# Side-chain choices for a nanobody against dephospho-CoA kinase

This site on an Actinomycetes dephospho-CoA kinase poses a mixed chemical problem. A binder has to cover a nonpolar patch of alanines, proline and phenylalanine while accommodating the aspartates and arginines on nearby helices. All structures and outcomes here come from computation, so they are plausible predictions that no experiment has checked.

Target sequence: MLRMGLTGGIGSGKSTVAGLLAARGAWIVDADRIAREVVEPGTPGLAAVVEAFGPGVLTAEGTLDRPALAAIVFADPAARATLDGIVHPLVRARAAEVVAAAPPDAVVVQDVPLLVETGQAASYDLVLVVETDPETRVRRLVQRGLTEDDARARIAAQATDEQRRAVADVVLDNSGTAAELEAQVERFWAERVAPALR

Starting nanobody: ELQLVESGGGLVQAGGSLTVSCAASGFTVSTSLLGWSRQAPGKERELVAAISGGGHINYADTVKGRFTISRDNAKNTLYLQMNSLKPEDTAMYYCAKADSHLFDLTLYWGQGTQVTVSG

In silico complex, binder last:
Amino acid sequence: MLRMGLTGGIGSGKSTVAGLLAARGAWIVDADRIAREVVEPGTPGLAAVVEAFGPGVLTAEGTLDRPALAAIVFADPAARATLDGIVHPLVRARAAEVVAAAPPDAVVVQDVPLLVETGQAASYDLVLVVETDPETRVRRLVQRGLTEDDARARIAAQATDEQRRAVADVVLDNSGTAAELEAQVERFWAERVAPALR
Amino acid sequence: ELQLVESGGGLVQAGGSLTVSCAASGFTVSTSLLGWSRQAPGKERELVAAISGGGHINYADTVKGRFTISRDNAKNTLYLQMNSLKPEDTAMYYCAKADSHLFDLTLYWGQGTQVTVSG
């Protein structure tokens, strides 16, 4: 099993790189997707959230009403801690199940947005960093619904490109075309991933 | 530049009413998770009210039934209407915006407006 940590700044296009790696057979552990999954209808996670916050956090369809819950935990450290105390262990357990279900010779990619900030680089066989120029990151975030000022503030709050490069084994540049990024992923796979599987 | 500017604080007698405002710039009030918190002297800042982009509202138990959070999308402004004011409501009132989704909240705060309830 080859374990890769995938990171990059907000708006860098990490999900695009994860998709390209998955197309080559990588097993993707997506913490954001898992966080949504563990509170789906019928899960112990949703039951625990309803017990802690009341039935007002459910839609009429029985799904988690994310805006309602967000308003409850807004600027309330105790409510935030309660929610995190429910969700974080479930995410960790589910991520471990996903890794354990992977084939023994699998390439596992863990999407770790705060890999540098949390000091996790040594946990992986390879650290892959996705970079994109600041103006392109702002443009992508604005397309997702942030204001330009919000986008710039979020970029400034994260680790710098220099800090990420300091822990990276490979840097992918997503400032160009989709074809240029795909070519970089193909080269990375041929040079660093395929040899490690032999 | 993201800005939150509170106004409308002042001195009011117990039982009275007051509306505080938060003028927003650099983002759209109608689609944002926003709220009011307050801090009395010597106490921790506490949530007063929150409103989501979808219109879900949460009030602290201590203000429920007396305070109303609302927004005016045309003026890009958040409001807190405070009725039946008590001396315990005396505090600096802060407007806040959440930057992110449920599982990754960063808060941006205004400078606050003082509300003093005498009597």
């Amino acid at each position: 099993m080859l374990r890769m940590g995938l990171t990059g700044g907000i708006g860098s296009g990490k999900s695009t790189v994860a998709g390209l790696l998955a197309a080559r057979g990588a097993w993707i552990v997506d913490a954001d997707r898992i966080a949504r999954e563990v509170v789906e209808p019928g899960t112990p996670g949703l039951a625990a959230v309803v017990e802690a916050f009341g039935p007002g956090v459910l839609t009429a369809e029985g799904t988690l009403d994310r805006p309602a819950l967000a308003a409850i935990v807004f600027a309330d450290p105790a409510a935030r801690a309660t929610l995190d105390g429910i969700v974080h262990p479930l995410v960790r357990a589910r991520a471990a199940e996903v890794v354990a279900a992977a084939p023994p010779d699998a390439v596992v990619v863990q999407d770790v947005p705060l890999l540098v900030e949390t000091g996790q680089a040594a946990s992986y066989d390879l650290v892959l960093v996705v970079e994109t120029d600041p103006e392109t990151r702002v443009r992508r975030l604005v397309q997702r619904g942030l204001t330009e000022d919000d986008a710039r503030a979020r970029i400034a709050a994260q680790a710098t490109d220099e800090q990420r490069r300091a822990v990276a084994d490979v840097v992918l540049d997503n400032s160009g075309t989709a074809a240029e990024l795909e070519a970089q992923v193909e080269r990375f796979w041929a040079e660093r991933v395929a040899p490690a599987l032999r | 530049e993201l800005q939150l500017v509170e106004s409308g604080g002042g001195l009011v007698q117990a039982g009275g009413s007051l509306t505080v405002s938060c003028a927003a710039s650099g983002f759209t009030v109608s689609t944002s998770l926003l709220g009011w918190s307050r801090q009395a002297p010597g106490k921790e800042r506490e949530l007063v009210a929150a409103i989501s982009g979808g219109g879900h509202i949460n009030y602290a138990d201590t203000v429920k039934g007396r305070f109303t959070i609302s927004r005016d999308n045309a003026k890009n402004t958040l409001y807190l209407q405070m009725n039946s004011l008590k001396p315990e409501d005396t505090a600096m009132y802060y407007c806040a915006k959440a930057d992110s989704h449920l599982f990754d909240l960063t808060l941006y705060w205004g400078q606050g407006t003082q509300v003093t309830v005498s009597g």

Numbering is sequential along each chain and follows no antibody scheme. At the start, the nanobody's three binding loops, CDR1 to CDR3, gather around the target stretch from Pro67 to Ala75, and CDR3 also reaches target Arg154. Each candidate makes substitutions in the working design, the best nanobody so far, and is compared with it.

## 1. A96K/A98T

Binder Ala96 and Ala98, in CDR3, both rest against target Phe74. With lysine and threonine in their places, predicted affinity is lower. The model finds no reliable binding arrangement. Larger, more polar side chains probably suit the space beside the ring poorly, though neither substitution can be singled out.

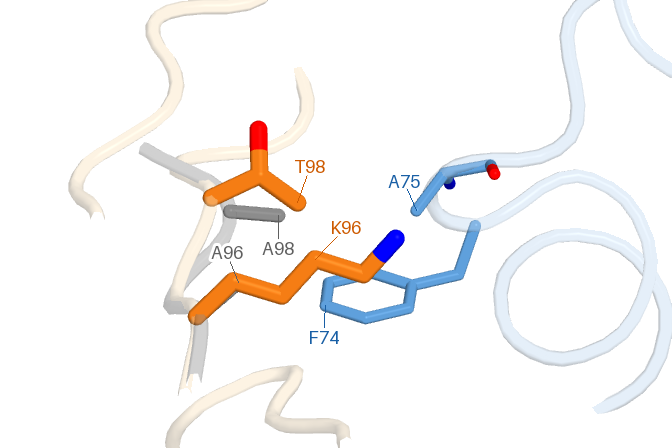
A96K/A98T laid onto the earlier pose near target Phe74 and Ala75, with old side chains gray, new ones orange and target residues blue. Throughout, dashed lines are the polar contacts of just the one model drawn; the discussion ignores those that don't recur across predictions.

## 2. G35I/L107T

Binder Gly35 grazes target Phe74 from CDR1, while Leu107 in CDR3 lies against target Phe74 and Ala75. Isoleucine at 35 and threonine at 107 lower predicted affinity and leave the complex uncertain. Isoleucine may crowd its neighbors, or the shorter threonine may cover less nonpolar surface.

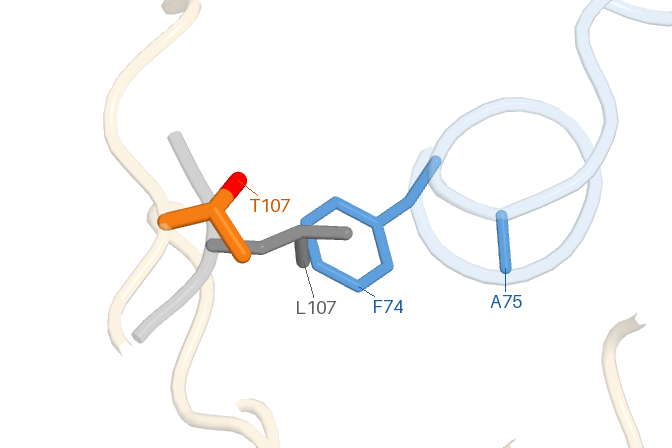
L107T beside target Phe74 and Ala75.

## 3. N58I

Isoleucine replaces Asn58 in CDR2, which hydrogen-bonds to the backbone of target Ala71 and touches both Ala71 and Ile72. Predicted affinity is lower, so the starting nanobody remains the working design. No dependable structure emerges, but an isoleucine side chain cannot make that hydrogen bond, and added hydrophobicity apparently does not compensate.

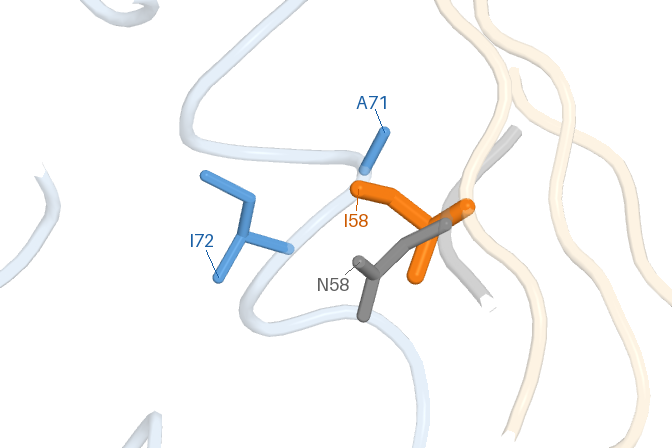
N58I with target Ala71 and Ile72.

## 4. D99Y/L107Y

Two CDR3 residues become tyrosine. Asp99 forms a salt bridge with target Arg154 but sits near the like charge of target Asp150, and binder Leu107 covers target Phe74 and Ala75. Predicted affinity is higher, and this candidate becomes the working design.

Binder Tyr99 lies against target Arg154, while Tyr107 keeps the leucine's contacts and adds a hydrogen bond to the backbone of target Ala75. Binder His56 loses contact with target Pro67. Relief of charge repulsion, the new hydrogen bond, or both could outweigh the lost salt bridge.

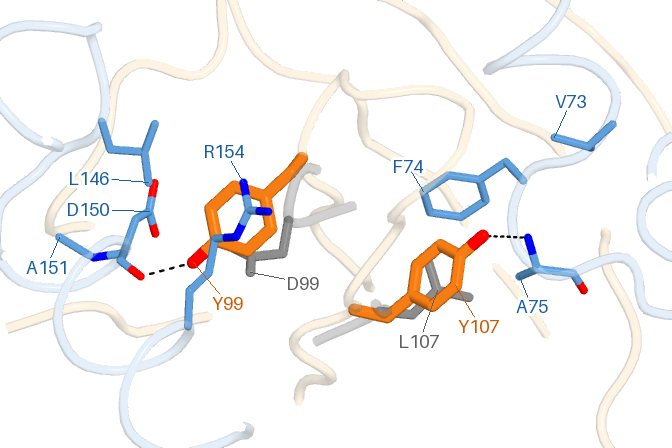
D99Y/L107Y among target Phe74, Ala75, Asp150 and Arg154.

## 5. A50G

Glycine removes the methyl group of Ala50, a CDR2 residue nestled against target Ala71 and Phe74. Predicted affinity is far lower, and the nanobody cannot be placed with confidence. The methyl probably fills a small nonpolar space, and glycine may also loosen the local backbone.

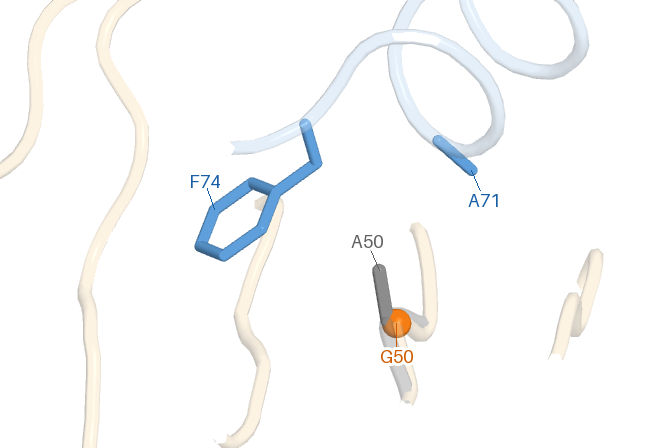
A50G laid onto the earlier pose beside target Ala71 and Phe74.

## 6. A50I/Y99W

This candidate enlarges binder Ala50, next to target Ala71 and Phe74, and binder Tyr99, which leans on target Arg154. The result is lower predicted affinity, without a trustworthy structure. Position 50 may have room for little more than a methyl group, although tryptophan at 99 could also be responsible.

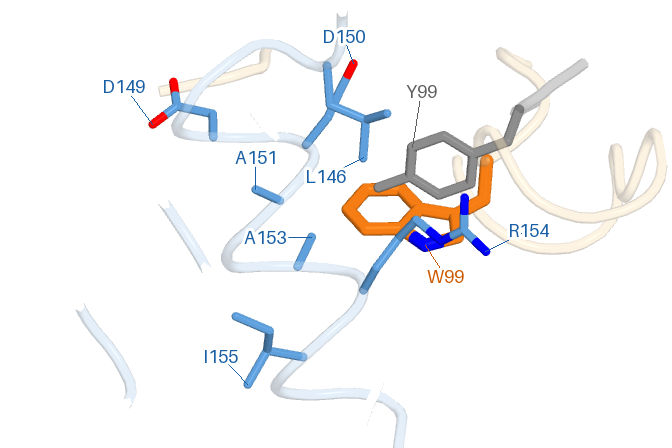
Y99W laid onto the earlier pose near target Asp150, Ala153 and Arg154.

## 7. A50Y/H56K

Tyrosine replaces binder Ala50 against target Ala71 and Phe74. Lysine replaces His56, also in CDR2, which hydrogen-bonds to target Asp65 and touches target Ala68. Together they give far lower predicted affinity, and the new contacts cannot be established. Crowding by an aromatic ring in an alanine's space is a plausible cause, but this pair alone does not separate the two effects.

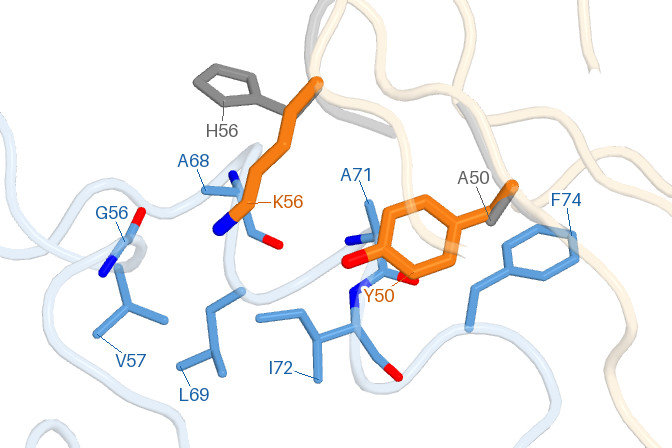
A50Y/H56K laid onto the earlier pose near target Ala68, Ala71, Ile72 and Phe74.

## 8. Y108M

Methionine takes the place of Tyr108, a CDR3 residue with no consistent target contact in the working design. Predicted affinity is essentially unchanged, and the substitution is not kept. Methionine finds no steady partner either, which probably explains the indifference. Binder His56 regains contact with target Pro67 without evident benefit.

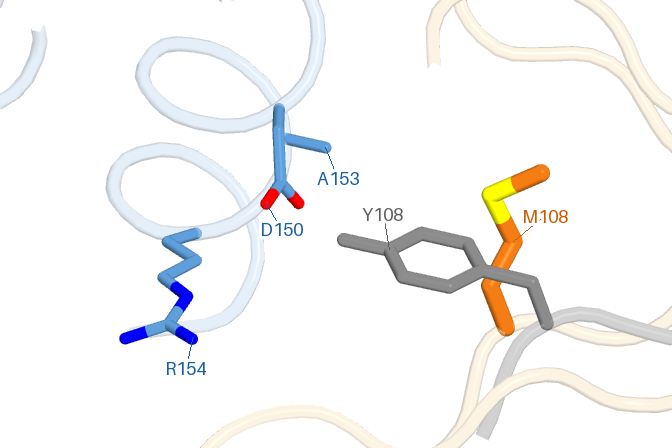
Y108M near target Asp150, Ala153 and Arg154.

## 9. L34V/H56K

Binder Leu34 in CDR1 only brushes target Phe74, while binder His56 hydrogen-bonds to target Asp65 and touches Ala68 nearby. With valine and lysine respectively, predicted affinity stays about level and the working design stands.

Binder Val34 remains marginal. Binder Lys56 forms a salt bridge with target Asp65 and lies along target Pro67 and Ala68, and binder Glu1 gains packing against target Asp149. An exposed salt bridge may be worth little more than the hydrogen bond it replaces. The tolerance of lysine here also points to A50Y as the likelier problem in candidate 7.

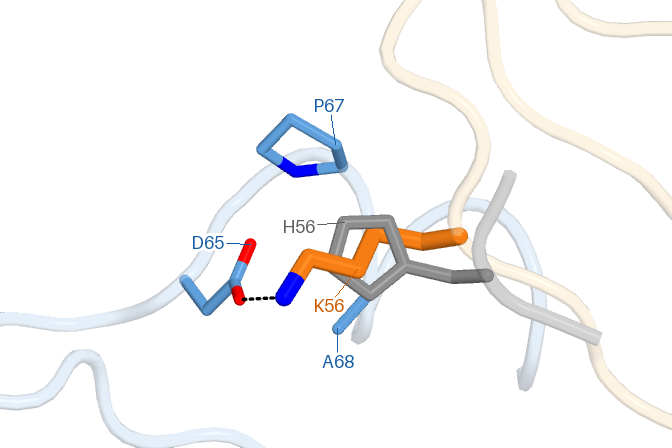
H56K with target Asp65, Pro67 and Ala68.

## 10. F27Y/Y107R

Phe27 in CDR1, in slight contact with target Asp150, gains a hydroxyl. Arginine replaces binder Tyr107, which covers target Phe74 and Ala75 and hydrogen-bonds to the latter's backbone. Predicted affinity is much lower, and the model settles on no clear complex. Exchanging a ring for a flexible, charged chain on this nonpolar patch is the more likely cause, though F27Y may contribute.

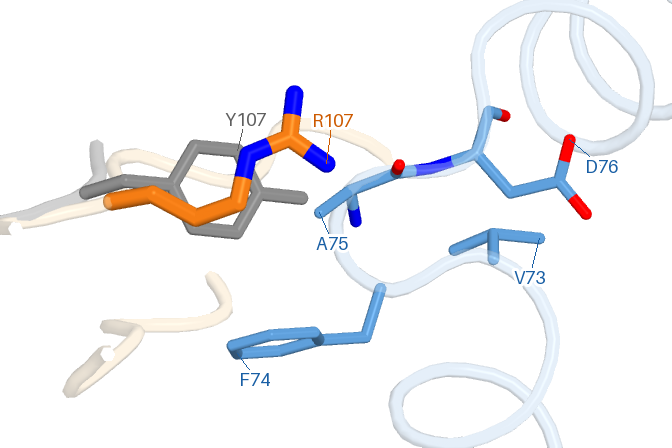
Y107R laid onto the earlier pose beside target Val73, Phe74, Ala75 and Asp76.

## 11. F27W

Binder Phe27, at the fringe of target Asp150, becomes tryptophan. Predicted affinity hardly moves, so phenylalanine stays. The larger ring makes no lasting target contact, suggesting that its extra surface goes unused.

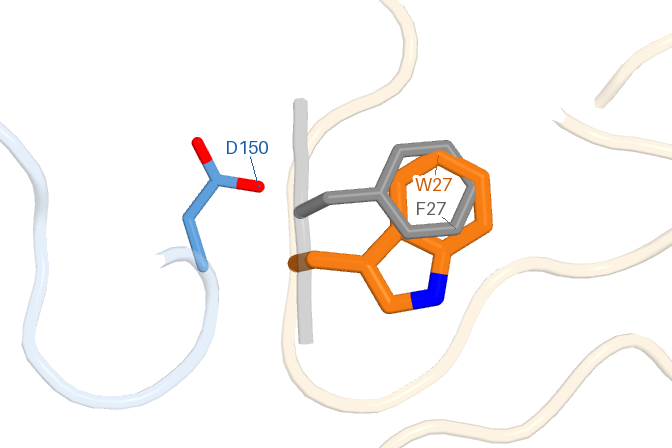
F27W near target Asp150, with the old binder laid onto the new pose.

## 12. A98F/D104Q

In CDR3, phenylalanine replaces Ala98, which touches target Phe74. Glutamine replaces binder Asp104, which has no steady target partner in the current working design. This pair has far lower predicted affinity and no credible binding geometry. As in candidate 1, enlarging position 98 may crowd target Phe74, but neither candidate tests that change alone.

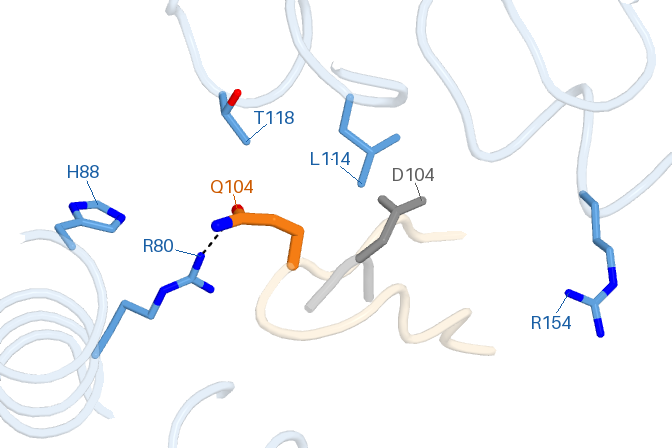
D104Q among target Arg80, His88, Leu114, Thr118 and Arg154.

## 13. F27Q

Polar glutamine replaces binder Phe27 and its glancing contact with target Asp150. There is no appreciable change in predicted affinity, and the substitution is left behind.

Binder Gln27 skims target Gly145 and Thr147. Elsewhere, binder His56 gains packing against target Asp65, and binder Phe103 gains a backbone hydrogen bond to target Arg80. Binder Gly26 loses its backbone hydrogen bond to target Thr147, and binder Leu47 parts from target Asp76. These shifts may cancel, and position 27 itself appears to contribute little.

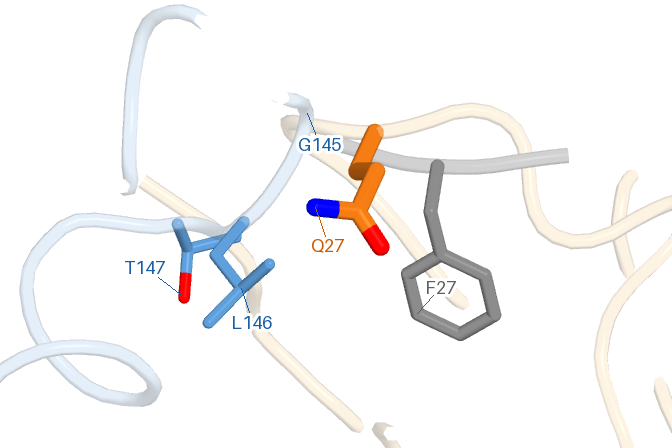
F27Q near target Gly145, Leu146 and Thr147, with the old binder laid onto the new pose.

## 14. G54P

Proline replaces Gly54, a CDR2 residue without a stable target contact. Predicted affinity is higher, and G54P joins the working design. Binder Pro54 now meets target Pro67, as does binder His56. The proline ring supplies nonpolar surface and restricts the backbone, so the gain may reflect both packing and a loop held nearer its bound shape.

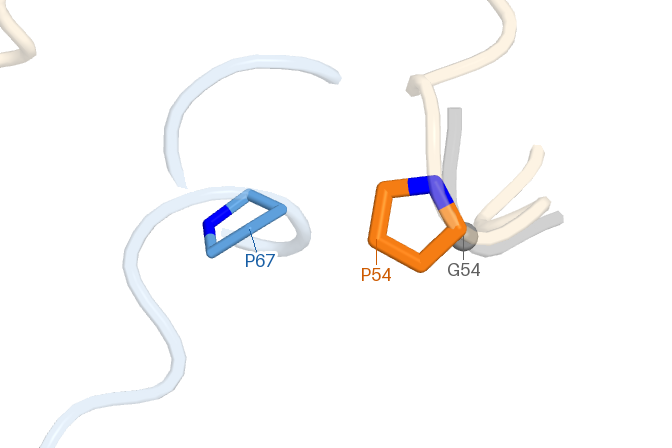
G54P beside target Pro67.

## 15. N58S/L105K

Serine shortens binder Asn58, which hydrogen-bonds to the backbone of target Ala71 and touches Ala71 and Ile72. Lysine replaces Leu105 in CDR3, which lightly contacts target Ala70, Val73 and Arg80. Predicted affinity comes out far lower, with the binding mode unresolved. Serine may fall short of the backbone, while lysine would bring positive charge to nonpolar surroundings near an arginine.

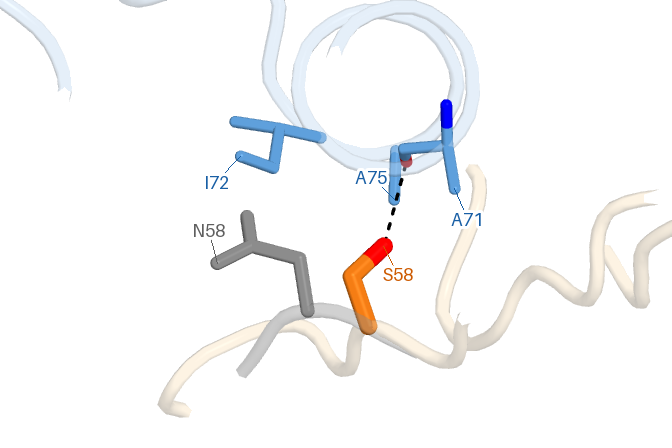
N58S with target Ala71, Ile72 and Ala75.

## 16. L105E

Binder Leu105, with its light contacts to target Ala70, Val73 and Arg80, now becomes glutamate. This single substitution makes predicted affinity far lower and yields no reliable complex. The sparse contacts do not explain so large a loss. Since candidates with either charge fare badly, leucine may occupy a sheltered position or support the shape of CDR3.

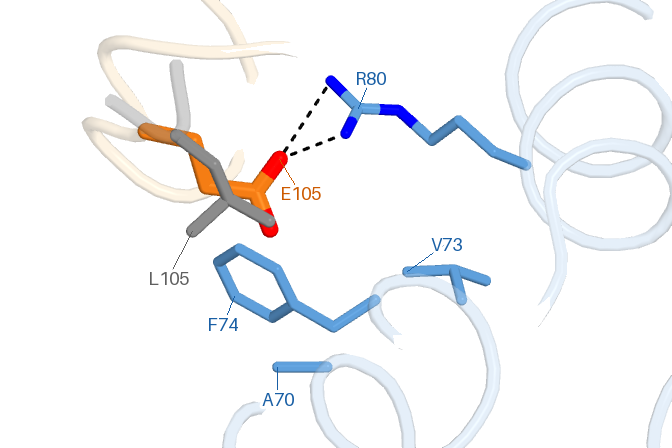
L105E among target Ala70, Val73, Phe74 and Arg80.

## 17. S52W/D104Y

Tryptophan replaces Ser52 in CDR2, which touches target Pro67. Tyrosine replaces Asp104 in CDR3, which at this stage rests against target Leu114. Predicted affinity is higher, and both substitutions enter the working design.

Binder Trp52 spans target Pro67 and Ala70. Binder Tyr104 lies against target Arg80 and Thr118 and hydrogen-bonds to target His88. Binder Leu47 gains a backbone-to-backbone hydrogen bond with target Ala75, and binder His101 now touches and hydrogen-bonds to target Asp32.

In exchange, binder Leu33 leaves target Ala71, binder Pro54 leaves target Pro67, and binder His56 loses its hydrogen bond to target Asp65. The aromatic side chains probably reach surface that the short ones could not, but their separate contributions are unknown.

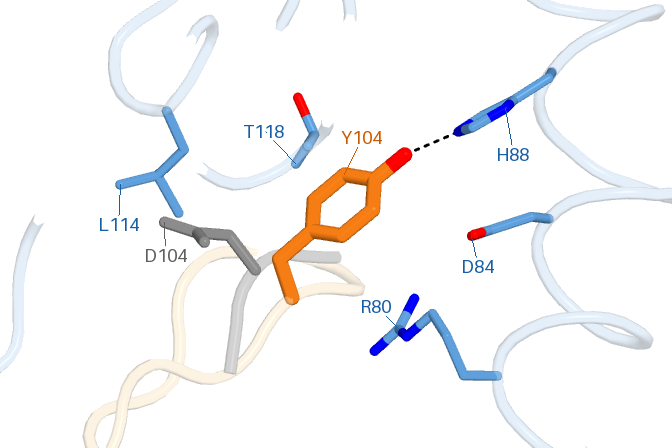
D104Y among target Arg80, Asp84, His88, Leu114 and Thr118.

## 18. T106F/Y108K

In the working design's CDR3, Thr106 contacts target Leu114 and Ala157, and binder Tyr108 now lies on target Ala153 and Ala156. With phenylalanine at 106 and lysine at 108, predicted affinity is far lower and the nanobody's placement is doubtful. Phenylalanine may be too bulky, or lysine may suit the alanine surface poorly. The earlier tolerance of Y108M comes from a design in which that position has no steady contact.

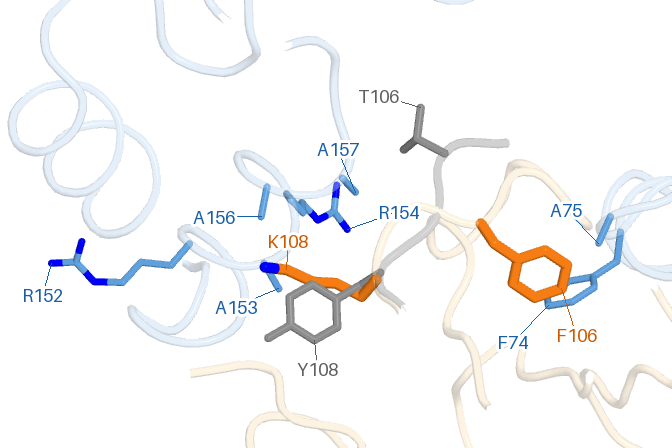
T106F/Y108K laid onto the earlier pose near target Phe74, Ala153, Ala156 and Ala157.

## What this target wants from a binder

Candidate 17 is the best design overall, carrying S52W/G54P/D99Y/D104Y/L107Y. Its predicted affinity is far higher than the starting nanobody's, and its interface is modelled with moderate confidence.

Final sequence: ELQLVESGGGLVQAGGSLTVSCAASGFTVSTSLLGWSRQAPGKERELVAAIWGPGHINYADTVKGRFTISRDNAKNTLYLQMNSLKPEDTAMYYCAKAYSHLFYLTYYWGQGTQVTVSG

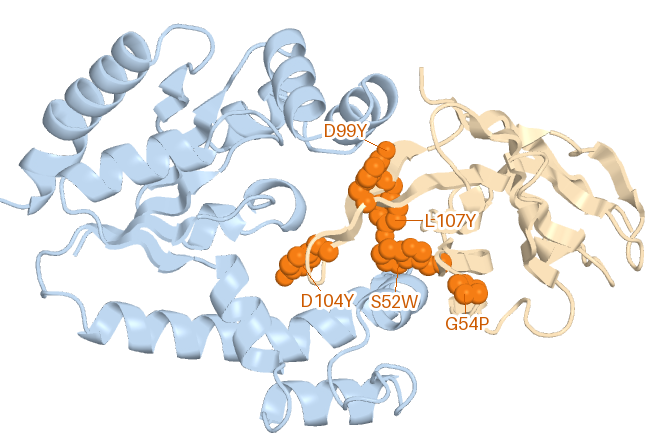
The whole final complex, with the target pale blue, the binder pale orange and side chains that differ from the start as orange spheres.

The predictions favor a close nonpolar fit around target Phe74, with alanine at binder positions 50 and 98, leucine at 105 and tyrosine at 107. Binder Asn58 and Tyr107 supplement this patch with hydrogen bonds to the target backbone, and proline at 54 may steady CDR2.

Farther out, they favor aromatic side chains: binder Trp52 over target Pro67 and Ala70, binder Tyr99 beside target Asp150 and Arg154, and binder Tyr104 reaching target His88. The evidence for each of these, as for Tyr107, comes from paired substitutions. Binder positions 27 and 56 appear more permissive.

The predictions argue most directly against glycine at binder position 50, isoleucine at 58 and glutamate at 105. Paired substitutions also caution against bulk at 50, 98 and 106, and against positive charge at 96, 105, 107 and 108, where the binder faces largely nonpolar surface.